The target is YdeE from Aneurinibacillus, a predicted transcriptional regulator with an AraC-type DNA-binding domain.

Target sequence, possibly one domain of the protein: MIDPRIITSNEMNVIGVATQTTNQREAEGNGEIPKLWGRFATEQIDKDIPNKQRENQILSVYTDYENGVHGKYSYIIGSQVSNFSNVPDGMVAKRIPHSTYAVFTSNKGDISTVVPEAWAFIWSWFQESDMERAFTYDFELYDERSLDRNNAEVDIYIAIK

Starting minibinder: MTLEELEERVEKLPKRPDNPVIVAVMKEFKRTARKARRLQEAGREEEAEEELRWVRTILLVLVIKDLLYSPWYKRAAAAIYQSQQ

Predicted starting complex, target first:
């Protein structure tokens, strides 16, 4: 993988469904993230998200960190929206503030390989960098580049101080 | 991406007949794709494109679900968690 791009992004509005978890719980194989994706799929949540600003994009957002990588955090599956009118029951609305990100693009390949390898690279990269994670909002952007599971590419946005 | 290309992508996904969530989402894909095709054949292009947007979203969800069931994902998450201890 190549070094990240440093991008300053404007405020972004997200509506979606949320859960709370820890990295330890996710590693143990009965995690909350796969359960939330199951709900997103079977309840057709994407059809019910109002005011979408972009079609065919899904964001998975990590936020509300209680103790960085060691504690609880919120995980949200949703879409970027133009406003918070008509948020359905059972969904959350999150305003991601103007922030600076290190943006990591995965290698192109099998999604089940390149996405985990991208996270491993990100964690190693910050251990060796003078840059510090902000632990405010981080997200994975899934779009048309992810539609071929055998040749997928995913951008991962990591907020930095 | 055309409807035919989207259908080819779905056909290449691993079959998971014992997973009722994936089975249900696959049925929705096929239903929505048939609707898009009927709309295209009727010349109702704007309506067909709206259905194609939904078809693309369903495919994306199926691809993400495949990632989450991957043994590599679980092993990589566990290894990365331990390296941050």
């Amino acid at each position: 993988m190549i070094d990240p791009r440093i991008i300053t992004s404007n405020e972004m509005n997200v509506i979606g469904v949320a859960t709370q978890t820890t990295n330890q719980r996710e590693a143990e194989g009965n995690g909350e993230i796969p359960k939330l994706w199951g709900r997103f799929a079977t309840e057709q949540i994407d059809k019910d998200i109002p005011n979408k600003q972009r079609e065919n994009q899904i964001l998975s957002v990590y936020t509300d960190y209680e103790n960085g990588v060691h504690g609880k955090y919120s995980y949200i599956i949703g879409s970027q929206v133009s406003n918070f009118s008509n948020v359905p029951d059972g969904m959350v609305a999150k305003r991601i503030p103007h922030s600076t990100y290190a943006v990591f693009t995965s290698n192109k390949g099998d999604i089940s390989t390149v996405v985990p390898e991208a996270w491993a690279f990100i964690w190693s990269w910050f251990q060796e960098s003078d840059m510090e994670r902000a632990f405010t909002y981080d997200f994975e952007l899934y779009d048309e580049r992810s539609l071929d599971r055998n040749n997928a590419e995913v951008d991962i946005y990591i907020a930095i101080k | 991406m055309t409807l035919e290309e989207l259908e080819e992508r779905v056909e290449k996904l691993p079959k998971r007949p014992d997973n009722p969530v994936i089975v249900a989402v696959m049925k929705e894909f096929k239903r929505t794709a048939r609707k898009a095709r009927r709309l295209q054949e009727a010349g109702r292009e704007e309506e067909a494109e709206e259905e194609l947007r939904w078809v693309r979203t369903i495919l994306l969800v199926l691809v993400i679900k495949d990632l989450l069931y991957s043994p590599w994902y679980k092993r990589a998450a566990a290894a990365i968690y331990q390296s941050q201890q």

All structures and outcomes here come from computation, not laboratory measurement.

## Round 1: Pro14Tyr

The binder's Pro14 sits in a loop against target Arg149. What happens with tyrosine there?

Prediction: The mutation is expected to reduce affinity, so the starting design remains the current lead. The variant has no reliable pose to explain why, though proline's rigidity may help shape the loop.

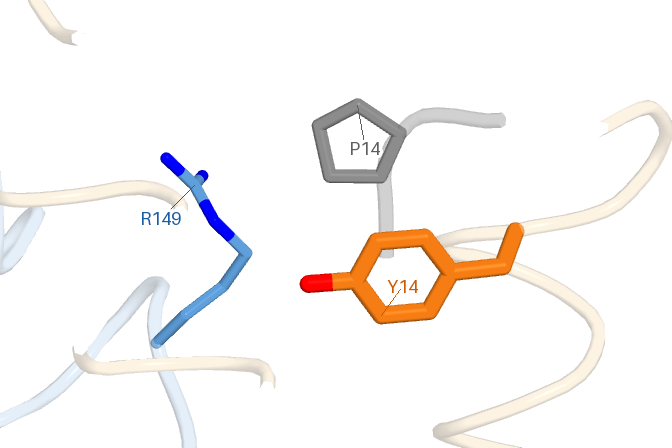
Pro14Tyr is overlaid on the earlier pose near target Arg149, with the old side chain gray, the new one orange and the target blue. In every panel, a dashed line is a polar contact in that particular model; some don't hold up in repeat predictions, and the text doesn't count them.

## Round 2: Leu13Met and Tyr81Trp

Binder loop residue Leu13 touches target Arg149, while Tyr81 in helix 4 hydrogen-bonds to target Gln24. How do methionine and tryptophan compare?

Prediction: Affinity should stay about the same, and neither is kept. Met13 preserves the Arg149 contact. Trp81 only grazes Gln24, suggesting that the hydrogen bond is dispensable.

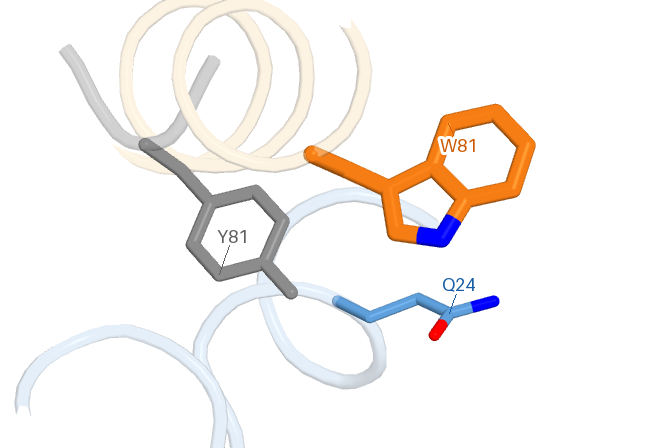
Tyr81Trp is overlaid beside target Gln24.

## Round 3: Ser83Gln

Ser83, in binder helix 4, hardly reaches target Gln127. Does a longer polar side chain matter?

Prediction: No appreciable change in affinity is expected, and serine stays. The model is too uncertain to assign contacts to Gln83.

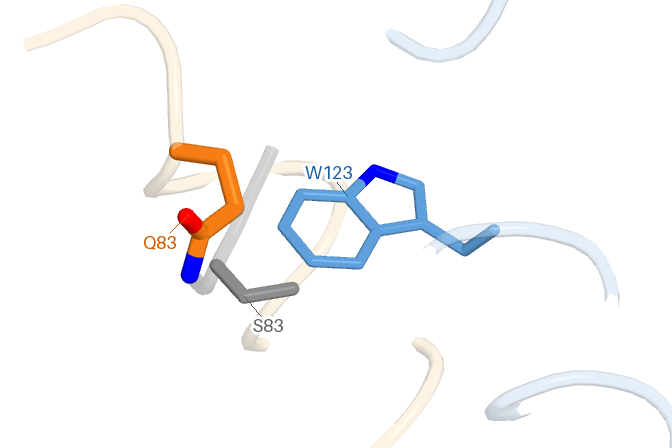
Ser83Gln appears with target Trp123.

## Round 4: Pro14Glu and Arg56Ser

Binder Pro14 meets target Arg149, and Arg56 in helix 3 hydrogen-bonds to target Asn56. What if they become glutamate and serine?

Prediction: The pair is expected to reduce affinity and is dropped. No dependable pose emerges, and either mutation could be responsible.

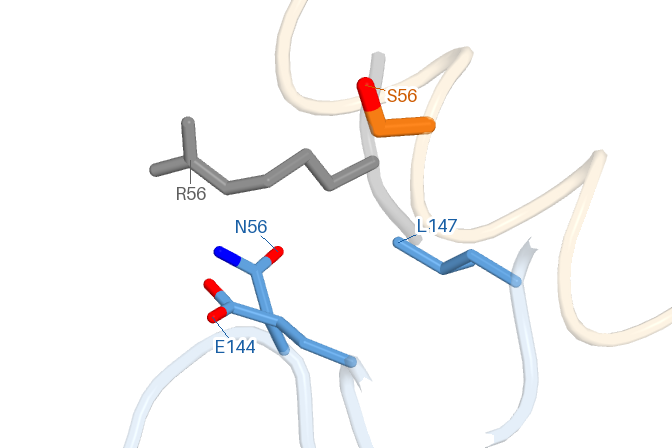
Arg56Ser is shown with target Asn56, Glu144 and Leu147.

## Round 5: Trp54Ile

Trp54, in binder helix 3, lies against target Gln44, Asp46 and Lys47. How does the smaller isoleucine fare?

Prediction: It is expected to enhance affinity greatly, and this variant becomes the current lead. Ile54 keeps the Gln44 and Lys47 contacts but leaves Asp46. Binder Thr32 gains a hydrogen bond to target Gln44, and binder Arg9 gains one to the backbone of target Leu147. A compact hydrophobic group may let the helices settle better than the bulky ring does.

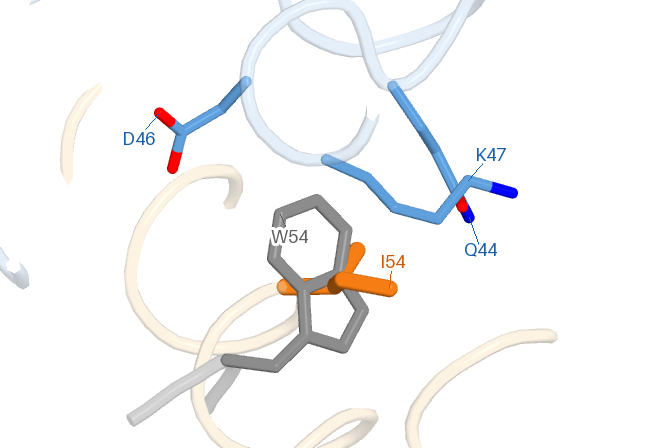
Trp54Ile sits among target Gln44, Asp46 and Lys47.

## Round 6: Leu68Met

In the current lead, Leu68 of helix 3 rests on target Pro34 and Trp37. What does methionine do here?

Prediction: A large reduction in affinity is expected, so leucine stays. Met68 touches both residues and also reaches target Ile33, so its contacts do not explain the loss. Branched leucine may fit this hydrophobic patch better than a more flexible chain.

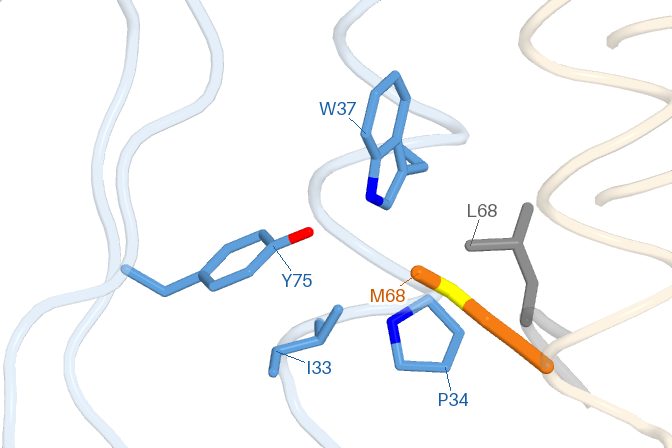
Leu68Met is shown with target Ile33, Pro34 and Trp37.

## Round 7: Leu59Gln

Binder Leu59, also in helix 3, leans on target Leu147. What follows from making it a polar glutamine?

Prediction: This is expected to reduce affinity and is not kept. Gln59 hydrogen-bonds to the backbone of Leu147 but gives up the nonpolar contact. The new bond probably cannot repay that loss and the cost of stripping water from an amide.

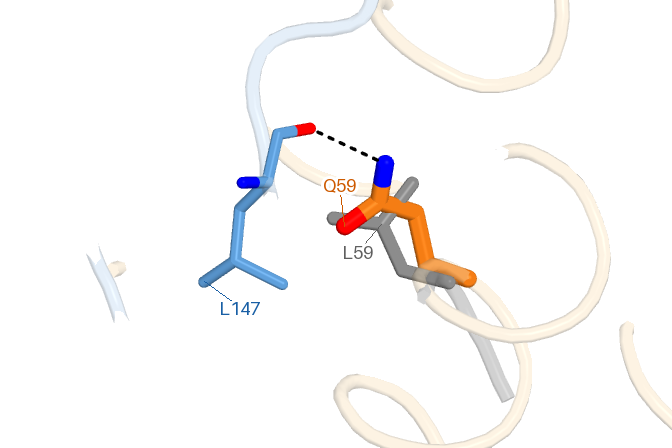
Leu59Gln appears beside target Leu147.

## Round 8: Ile54Ser and Tyr69Phe

On binder helix 3, Ile54 contacts target Gln44 and Lys47, and Tyr69 contacts target Pro34. How do serine and phenylalanine perform?

Prediction: Together they are expected to reduce affinity sharply, and the current lead stands. Ser54 merely brushes Lys47, Phe69 has no lasting target contact, and binder Arg31 comes near the like-charged target Lys47. Serine may be too small and polar here, but its effect cannot be separated from that of Phe69.

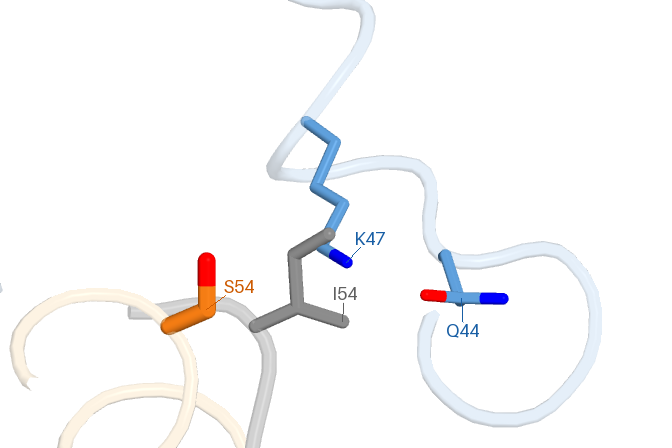
Ile54Ser is shown with target Gln44 and Lys47.

## Round 9: Trp72Gly

Trp72, in binder helix 4, touches target Pro116. What if its side chain is removed?

Prediction: Expected affinity is essentially unchanged, and tryptophan stays. Gly72 makes no consistent target contact, so the ring probably adds little. Binder Arg9 loses its hydrogen bond, as in rounds 6 to 8, making that loss an unlikely explanation for those declines.

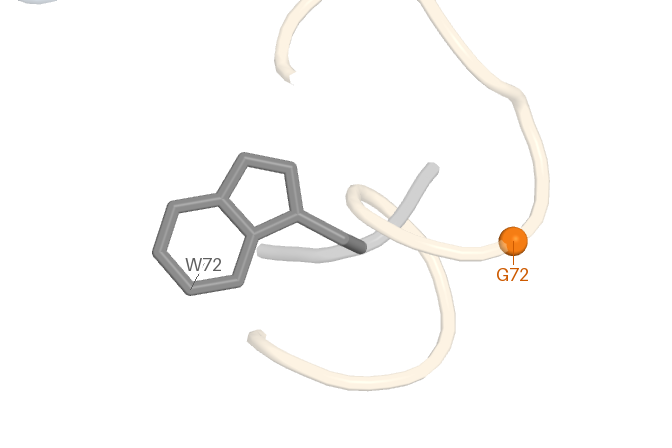
Trp72Gly is overlaid with no target residue close enough to draw.

## Round 10: Arg53Ala

Arg53, in binder helix 3, only skims target Glu55 and Asn56. What does trimming it to alanine do?

Prediction: The mutation is expected to reduce affinity substantially and is discarded. Ala53 makes a backbone hydrogen bond to Asn56, while binder Glu28 loses contact with target Thr42 and binder Thr32 loses its bond to target Gln44. The local contacts offer no clear cause. Arginine may help position the helix or attract Glu55 from a distance.

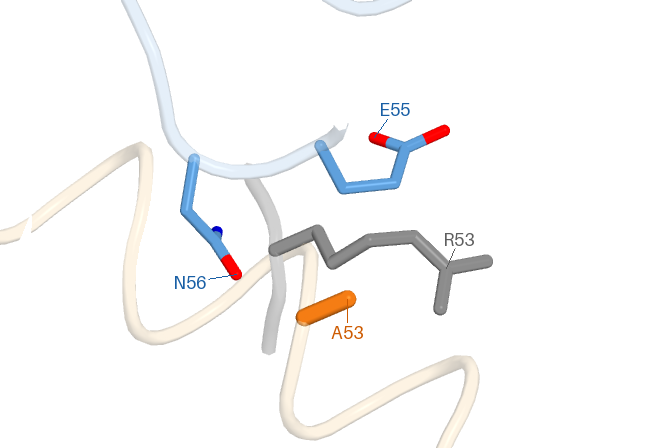
Arg53Ala appears near target Glu55 and Asn56.

## Round 11: Lys65Leu and Ile80Gln

In the current lead, Lys65 of helix 3 has no stable target partner, while Ile80 of helix 4 touches target Val69. What comes of leucine and glutamine at these sites?

Prediction: The pair is expected to enhance affinity markedly, and both enter the current lead. Leu65 nestles against target Pro34 and Trp37, Gln80 lightly touches target Trp119, and binder Lys12 gains a salt bridge to target Asp148. Covering a hydrophobic patch with leucine is a plausible reason, though neither mutation is tested alone.

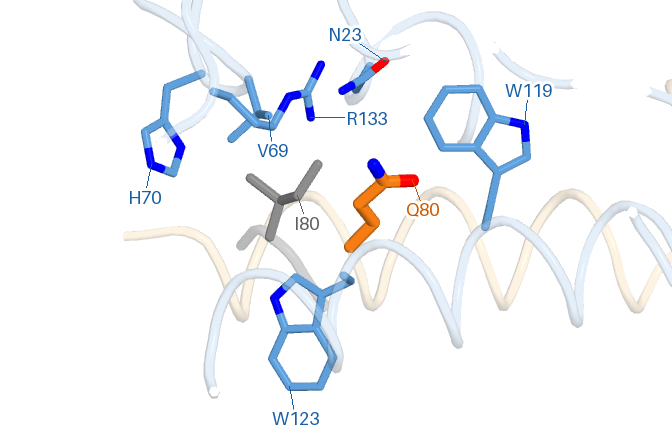
Ile80Gln is shown with target residues including Val69, Trp119 and Trp123.

## Round 12: Leu59Tyr and Gln80Arg

Binder Leu59 contacts target Leu147, and binder Gln80 just reaches target Trp119. How do the larger tyrosine and arginine compare?

Prediction: Similar affinity is expected, and neither is adopted. Arg80 lies against Trp119. Tyr59 hydrogen-bonds to the backbone of Leu147 while preserving the nonpolar contact, which may be why it is tolerated where glutamine is not.

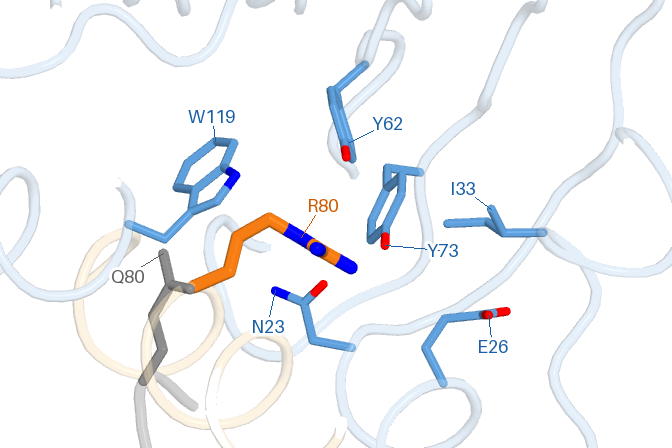
Gln80Arg is overlaid among target residues including Glu26, Tyr62 and Trp119.

## Round 13: Arg56Phe

Binder Arg56 now has a hydrogen bond to Asn56, a salt bridge to Glu144 and a contact with Leu147, all on the target. What happens with an uncharged ring?

Prediction: Affinity is expected to hold steady, and arginine stays. Phe56 touches all three residues without the polar bonds, so its broad surface may compensate for them.

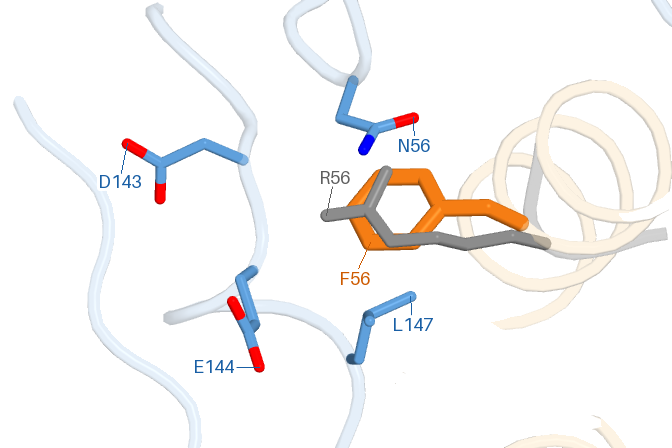
Arg56Phe appears with target Asn56, Asp143, Glu144 and Leu147.

## Round 14: Lys74Arg

Lys74, in binder helix 4, makes glancing contact with target Ala27 and Gly29. Does arginine behave differently?

Prediction: Computed affinity barely moves, so lysine remains. Arg74 hydrogen-bonds to the backbone of Ala27, but competition from water may leave little net benefit.

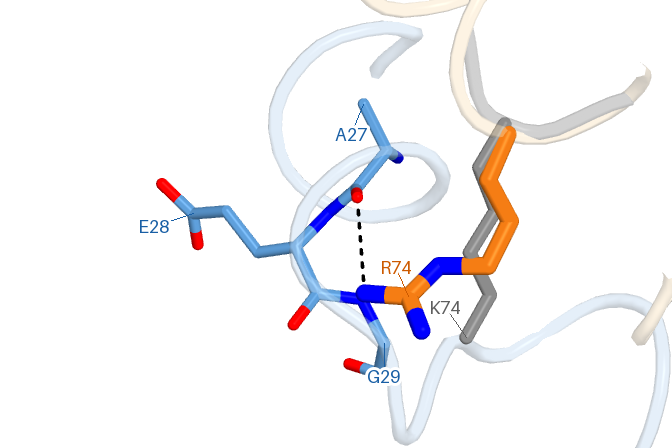
Lys74Arg is shown near target Ala27, Glu28 and Gly29.

## Round 15: Tyr73Phe

Binder Tyr73, in helix 4, rests against target Pro116. Does its hydroxyl matter?

Prediction: Removing it should leave affinity much the same, and tyrosine is retained. Phe73 has only faint contact with Pro116, while binder Trp72 now meets that proline, perhaps making up the difference.

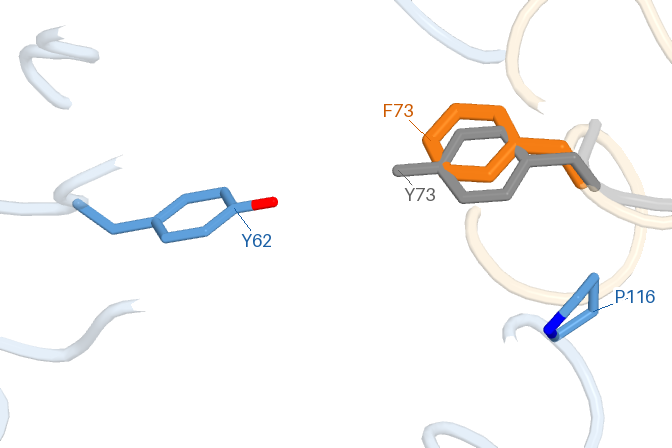
Tyr73Phe appears with target Tyr62 and Pro116.

## Round 16: Ile64Val

Ile64, in binder helix 3, touches target Trp37 and Tyr142. What if it is one carbon shorter?

Prediction: Little effect on affinity is expected, and isoleucine stays. Val64 still reaches both rings, and binder Leu60 gains contact with Trp37, possibly filling the vacated space.

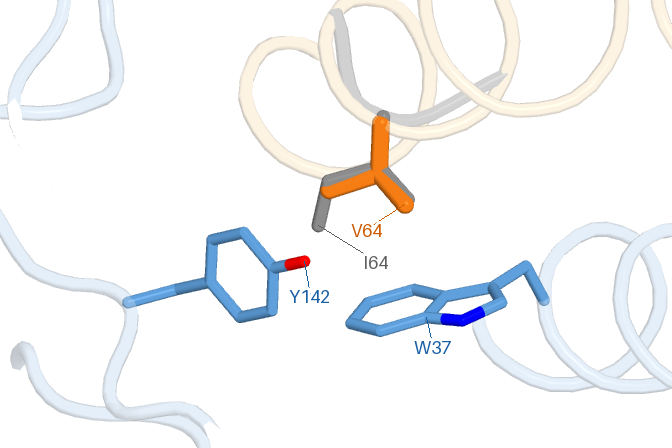
Ile64Val is shown with target Trp37 and Tyr142.

## What the target wants

The best design overall comes from round 11. It carries Trp54Ile, Lys65Leu and Ile80Gln, and is predicted to bind far more strongly than the start, with a confidently modelled interface.

Final sequence: MTLEELEERVEKLPKRPDNPVIVAVMKEFKRTARKARRLQEAGREEEAEEELRIVRTILLVLVILDLLYSPWYKRAAAAQYQSQQ

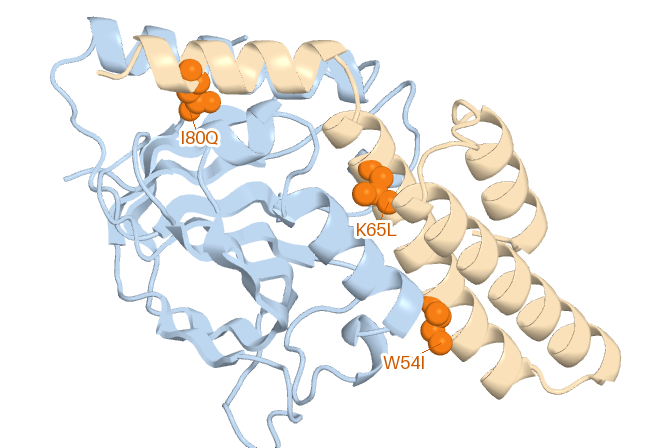
The final complex shows the target in pale blue and the binder in pale orange, with side chains that differ from the start as orange spheres.

The predictions favor a hydrophobic face along binder helix 3. Its Ile64, Leu65 and Leu68 gather around target Trp37, its Leu59 and Leu60 cover target Leu147, and its Leu67 meets target Ile111, Val115 and Pro116. At binder position 54, medium-sized isoleucine does best of the residues tried. Salt bridges from binder Lys12 and Asp66 to target Asp148 and Arg149 flank this face, though neither is tested directly.

On the binder, the predictions also favor keeping Arg53 and Pro14. They argue against tryptophan at 54, glutamine at 59, methionine at 68, and Ser54 combined with Phe69. Position 56 accepts arginine or phenylalanine, position 64 accepts isoleucine or valine, and helix 4 tolerates a range of mutations. An added hydrogen bond does not by itself raise predicted affinity, and well-fitting nonpolar side chains on helix 3 appear to matter more.